A protein surface that sets acidic side chains beside exposed prolines poses a mixed chemical problem: a binder must cover the nonpolar rings while leaving the carboxylates either solvated or paired with polar partners. Here that surface belongs to a MarR family transcriptional regulator from Nocardiaceae, possibly one domain of it, and the binder is a 115-residue nanobody. All structures and binding effects are evaluated by computation, and none is measured.

Target sequence: MRVTLQSTGDAPAPEVWERYMDPTVWKTWAPQIMGVEYRGERLDSDTSGRVLGPFGVPIDFEVHSVDEHSWTWAWSAWFQNRAIGVDLTHGVVSRPSGTRAWITIDGPLPLVLPYLPIAKFALGRLCAQ

Starting nanobody sequence: QVQLQESGGGLVQAGGSLRLSCAVSGILSSFKYFYWYRQAPGKQRELVAIITKYGTIDYADSAKGRFTISRDNTKNTVYLQMDNLKPEDTAVYYCNAQRGKANYWGQGTQVTVSS

Computed backbone of the complex, before any changes:
């Protein structure tokens, strides 16, 4: 199942991009994230880490690409086994008065479908002032 | 305590140029975001340009192609180069810097563009 979501908000695009690039602030806009374990100050290609989900459930991840010119990045996240996981791509687009952000989620239907409302809500918070 | 001091404003003819400076007390790299805003009389304050500590830049549509934001970490200063100025650019220009959750504002510098 492959779904693309988007949201708009008043935050300037460079701020939105930096909110993606700094895992220490993911919990401030993504309500499903309780914490992040990542070695680095800024997301970079071919790195890995762990998101702590609700109740501390560990979700491992691998960053595949970060493109500072197009403001796009791609990663995979999974619980225990990569088969229990999704592939994600994100982008940020500047607008005259704020930002549009998008996410493409690709994975098994039982994992993607329930996540869509959470992802949409988080995307809206990402773009807000 | 952080202080921001704008300079470089003034009166200029349309088509002219000005360079605004924002001197920041403290280490520039400790601030995540730097902004230039402007406010014309009777209008809301509007974002003109943003630069991040990593060099990511964006501009308001009204500034694109005419204005350039830059930073010099050795001088702890952020700049706004304004070229091909128009009467509608007349405003008080403010620099703003963010560190953590705190935002710091300068006092503003007046730019007046005559026709």
């Amino acid at each position: 199942m492959r779904v693309t979501l988007q949201s708009t908000g008043d935050a300037p695009a460079p701020e939105v991009w930096e909110r993606y690039m700094d895992p220490t602030v993911w919990k401030t806009w993504a309500p499903q994230i309780m914490g992040v374990e990542y070695r680095g100050e800024r997301l970079d290609s071919d790195t890995s880490g762990r998101v702590l989900g609700p109740f501390g459930v560990p979700i491992d991840f691998e960053v595949h690409s970060v493109d500072e010119h197009s403001w796009t990045w791609a990663w995979s996240a999974w619980f225990q086994n990569r088969a229990i996981g999704v592939d994600l791509t994100h982008g940020v687009v500047s607008r005259p008065s704020g930002t549009r952000a998008w996410i493409t989620i690709d994975g098994p239907l039982p994992l993607v479908l329930p996540y869509l409302p959470i992802a949409k809500f988080a995307l809206g918070r990402l773009c807000a002032q | 305590q952080v202080q921001l001091q704008e300079s470089g404003g003034g009166l200029v003819q349309a088509g002219g140029s000005l360079r605004l400076s924002c001197a920041v007390s403290g280490i520039l790299s400790s601030f995540k975001y730097f902004y230039w805003y402007r406010q014309a009389p009777g209008k809301q304050r509007e974002l003109v340009a943003i630069i991040t500590k990593y060099g990511t830049i964006d501009y308001a549509d009204s500034a694109k192609g005419r204005f350039t934001i830059s930073r010099d970490n050795t001088k702890n200063t952020v700049y706004l180069q304004m070229d091909n100025l128009k009467p509608e650019d007349t405003a008080v220009y403010y620099c703003n810097a963010q560190r953590g959750k705190a935002n710091y504002w300068g006092q503003g510098t007046q730019v007046t563009v005559s026709s």

Numbering is sequential along each chain and follows no antibody scheme. In the starting model, the binder's CDR1 (K32, Y33, Y35) faces target E15, E18 and D22. Its CDR2 (I50, T52, Y54, T56, D58) surrounds target P14 and reaches P12, E18, R42, W71 and S94. Each mutant is compared with the parent sequence, meaning the best design up to that point.

## Y54W

Within the binder, the Y54W change decreases predicted affinity for the target. Tryptophan at this CDR2 position lies against target E18 and R42, as tyrosine does, but the salt bridge from binder K32 to target D22 disappears. The larger ring may shift how the nanobody sits.

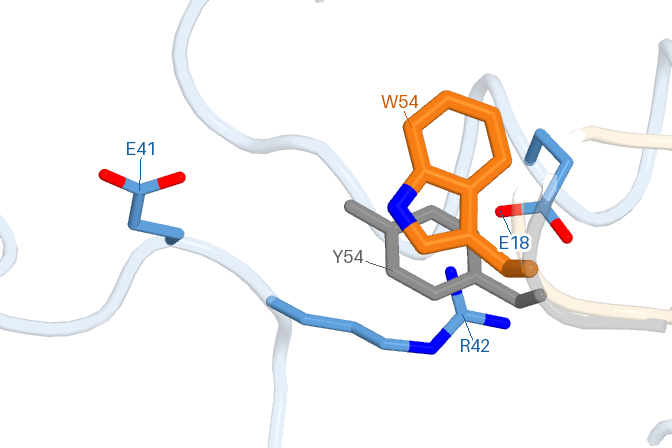
Y54W is shown with the old side chain in gray, the new one in orange, and target E18, E41 and R42 in blue. Dashes in these pictures mark polar contacts in a single prediction; the text counts only contacts that most of the models share.

## T52N

The T52N replacement in CDR2 greatly reduces computed affinity. Threonine rests against target P14 and E18, whereas the mutant cannot be placed reliably, so its contacts offer no explanation. The longer, more polar amide may fit poorly beside the proline.

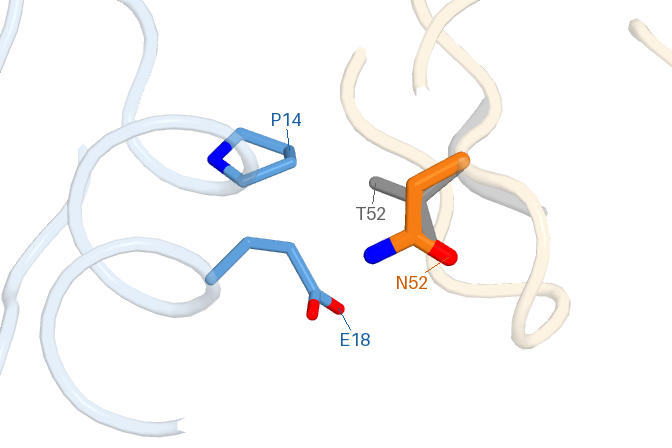
T52N is laid onto the parent's pose beside target P14 and E18.

## Y33F and T52S

The Y33F/T52S mutant's affinity is predicted to rise far above that of the parent sequence. In CDR1, F33 keeps tyrosine's contacts with target E15 and E18 and adds P14, while S52 gives up steady contact with the target. Removing a hydroxyl and a methyl group may let the phenyl ring settle against the proline, although neither replacement can be credited alone. Both are carried forward.

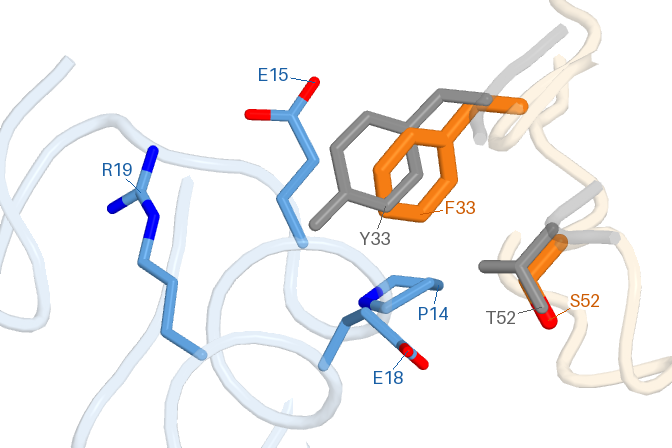
Y33F and T52S are shown with target P14, E15, E18 and R19.

## G55D

The G55D change in CDR2 increases the binder's modelled affinity. Neither glycine nor aspartate touches the target consistently, but neighbouring binder T56 gains a hydrogen bond to target E18. The benefit may therefore be indirect, perhaps arising from a less flexible loop. D55 joins the parent sequence.

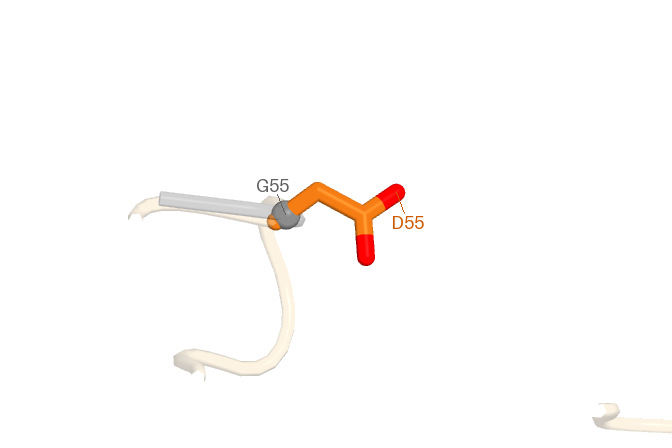
G55D is shown with no target residue close enough to be drawn.

## D58W

The D58W replacement in CDR2 sharply reduces predicted affinity. Aspartate contacts target P14 and hydrogen-bonds to S94, and tryptophan retains only the proline contact. The lost bond or the added bulk probably outweighs the salt bridge that binder K32 gains with target D22.

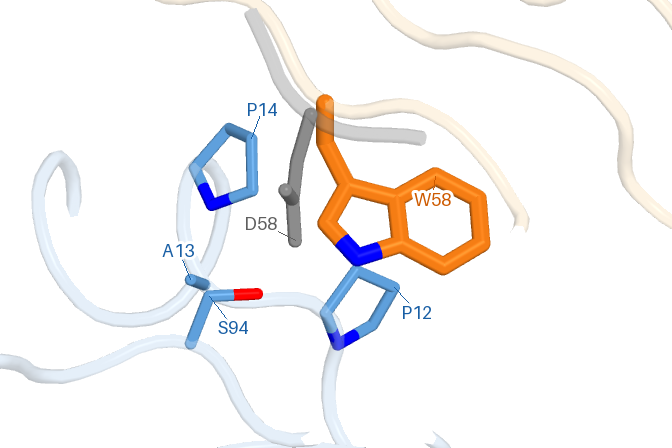
D58W is shown with target P12, A13, P14 and S94.

## Y54Q

The Y54Q mutant's affinity is expected to sink far below that of the parent sequence. Both side chains touch target R42, but binder S52 loses a contact with target E18 that it makes in the current parent. A flexible amide probably supports the arginine less well than a broad aromatic face does.

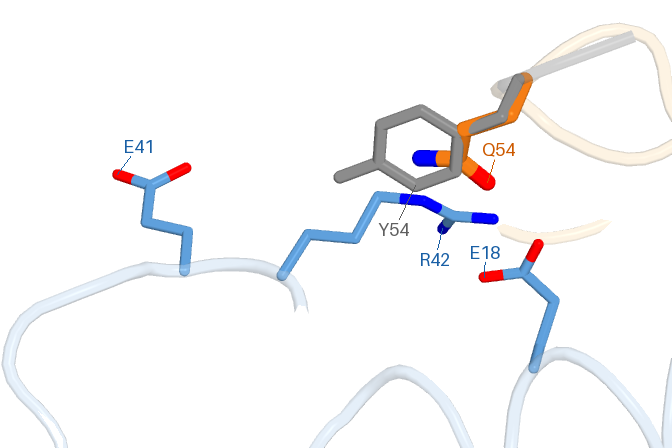
Y54Q is shown with target E18, E41 and R42.

## T56N

Within CDR2, the T56N change increases computed affinity. Threonine touches target P14 and W71 and hydrogen-bonds to E18. Asparagine stays against W71 and instead hydrogen-bonds to E68 and W71, while binder S52 loses its contact with target E18. The amide, both a donor and an acceptor, appears well suited to this partly polar patch. N56 is carried forward.

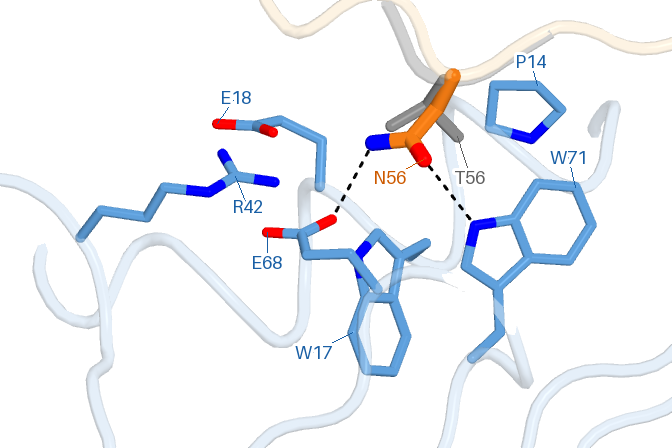
T56N is shown with target P14, W17, E18, R42, E68 and W71.

## Y35Q and Y54F

Together, the Y35Q and Y54F replacements strongly reduce modelled affinity. In CDR1, Y35 lies against target E15 and hydrogen-bonds to it, whereas the shorter glutamine only grazes it. Binder F54 preserves tyrosine's contacts with target E18 and R42. Position 35 is thus the likelier source of the loss, but the two effects are not separated.

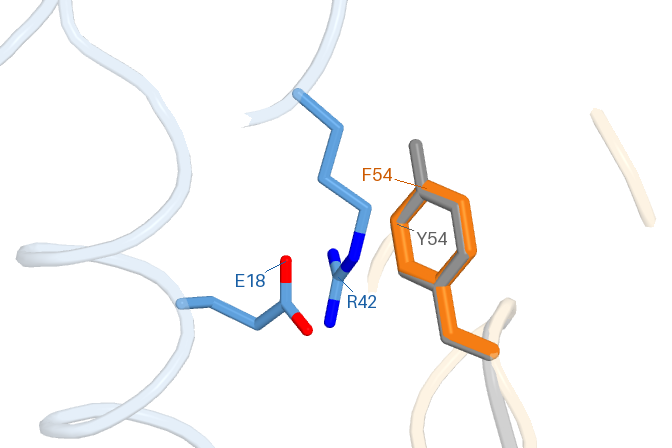
The Y54F replacement is shown with target E18 and R42.

## D58K

The D58K mutant's predicted affinity falls far below that of the parent sequence. Lysine keeps the contact with target P14 and the hydrogen bond to S94, and adds a bond to the R95 backbone, so the contacts do not explain the result. Charge reversal or the cost of ordering a long side chain may contribute.

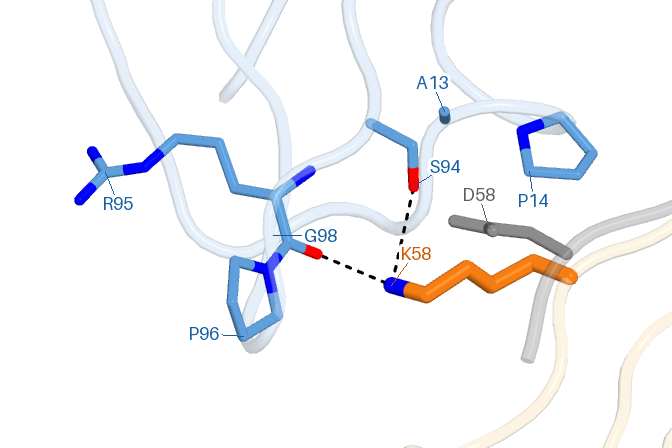
D58K is shown with target A13, P14, S94, R95, P96 and G98.

## I50Y and Y54F

The combined I50Y and Y54F changes greatly decrease the binder's computed affinity. In the parent's CDR2, I50 covers target P12 and P14, and Y54 meets E18 and R42. The mutant has no dependable binding orientation. Tyrosine may be too large for the space over the prolines, though a contribution from F54 cannot be excluded.

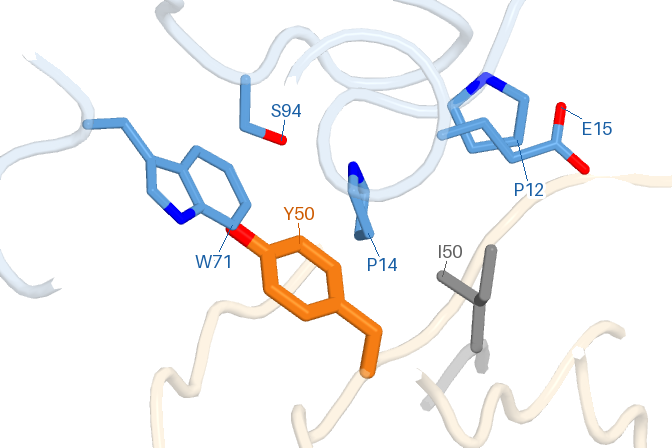
The I50Y replacement is shown with target P12, P14, E15, W71 and S94.

## N56E

The N56E replacement reduces predicted affinity. Glutamate gives up asparagine's hydrogen bonds to target E68 and W71 for contacts with P14, W17 and E18, a hydrogen bond to W17 and a salt bridge with R42. It also brings negative charge close to target E18 and E68, and that repulsion plausibly outweighs the new interactions.

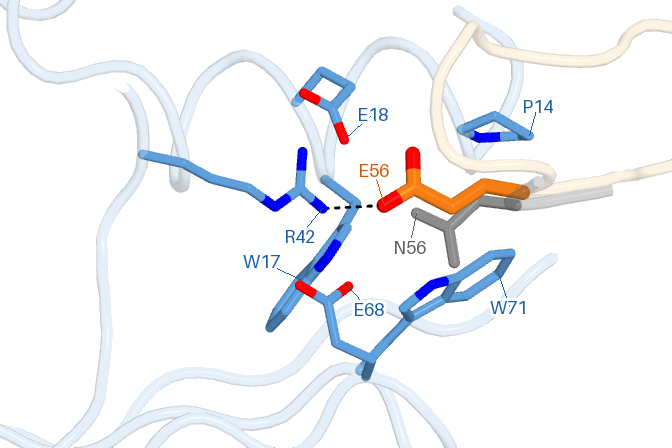
N56E is shown with target P14, W17, E18, R42, E68 and W71.

## N103S

The N103S mutant's affinity is expected to stay about level with that of the parent sequence. This CDR3 position makes no persistent target contact with either side chain, consistent with its tolerance of the change. The parent retains N103.

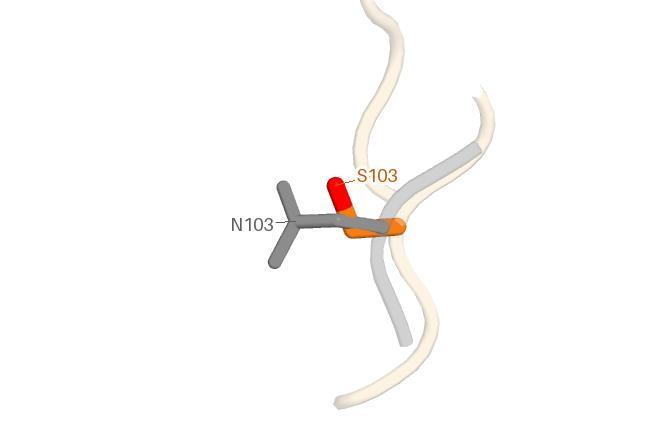
N103S is shown with no target residue near enough to appear.

## N56I

The N56I change does not appreciably alter modelled affinity. Isoleucine replaces asparagine's hydrogen bonds with packing against target P14, W17, E68 and W71. Elsewhere, binder S52 gains contact and a hydrogen bond with target E18, binder D58 reaches target W71, and binder Y54 loses its E18 contact. These exchanges appear to balance, suggesting that the patch accepts either polar or nonpolar partners. The parent retains N56.

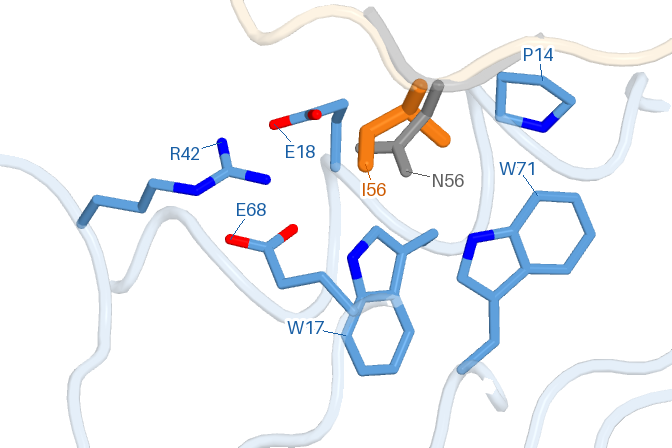
N56I is shown with target P14, W17, E18, R42, E68 and W71.

## I50Y and D58P

The paired I50Y and D58P replacements severely reduce predicted affinity. The parent residues contact target P12, P14 and S94, but the mutant's placement is too uncertain to assign contacts. Tyrosine may crowd the target prolines, while proline at binder position 58 cannot reproduce aspartate's side-chain hydrogen bonding and may distort the backbone. Either or both could be responsible.

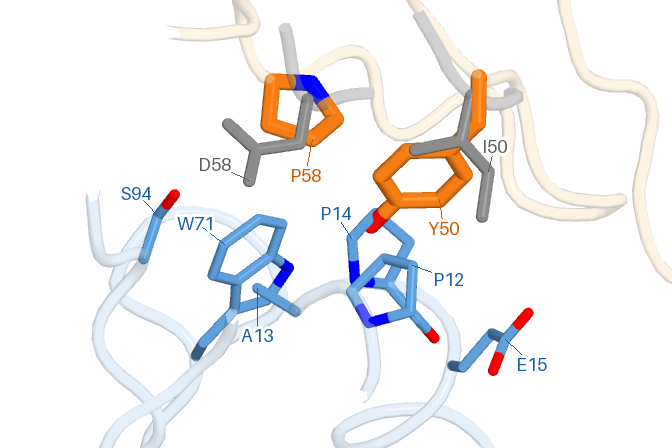
I50Y and D58P are laid onto the parent's pose beside target P12, A13, P14, E15, W71 and S94.

## I50L and Y54I

The I50L/Y54I mutant's computed affinity drops far below that of the parent sequence. Binder L50 still covers target P12 and P14, but I54 only brushes E18, R42 and E68. Binder N56 also loses its hydrogen bonds to target E68 and W71 and gains contact with P14. Loss of the aromatic ring is a plausible cause, although leucine's different branching may also matter.

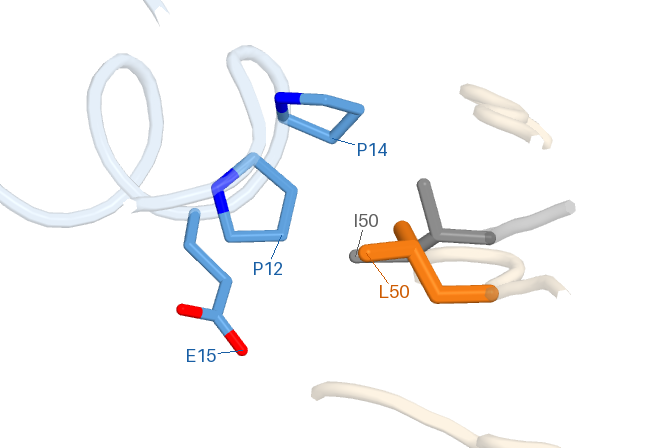
The I50L replacement is shown with target P12, P14 and E15.

## Final design and target preferences

The best design carries Y33F, T52S, G55D and T56N. Its interface is modelled with confidence, and its predicted affinity is far above that of the starting nanobody.

Final nanobody sequence: QVQLQESGGGLVQAGGSLRLSCAVSGILSSFKFFYWYRQAPGKQRELVAIISKYDNIDYADSAKGRFTISRDNTKNTVYLQMDNLKPEDTAVYYCNAQRGKANYWGQGTQVTVSS

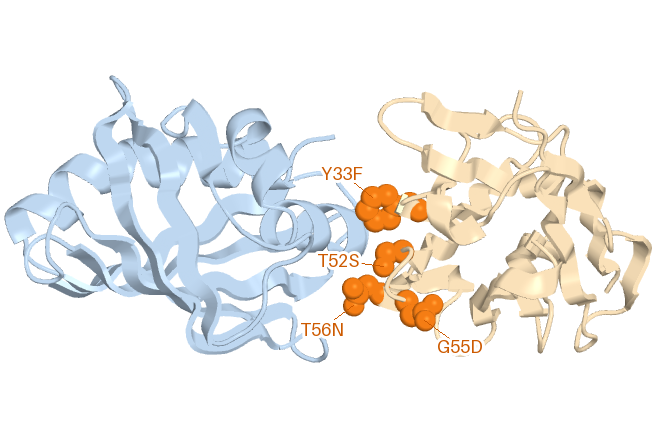
The final complex is shown with the target in pale blue, the binder in pale orange, and the side chains that differ from the start as orange spheres.

The predictions favor a binder that covers the target's prolines with nonpolar side chains and makes polar contacts around them. Binder I50 lies over target P12 and P14, flanked by framework L47 on P12, and F33 spans P14, E15 and E18, favored in combination with a small serine at 52. Around this core, binder Y35 hydrogen-bonds to target E15, K32 pairs with D22, Y54 lies against E18 and R42, D58 hydrogen-bonds to S94, and framework D61 touches P96. Binder position 56 does best with an uncharged residue that reaches target E68 and W71, either asparagine or isoleucine, and aspartate is preferred to glycine at 55 despite making no steady contact.

The predictions disfavor asparagine at 52, tryptophan or glutamine at 54, negative charge at 56, and tryptophan or lysine at 58. They also argue for keeping Y35 and I50, although that evidence comes only from double mutants.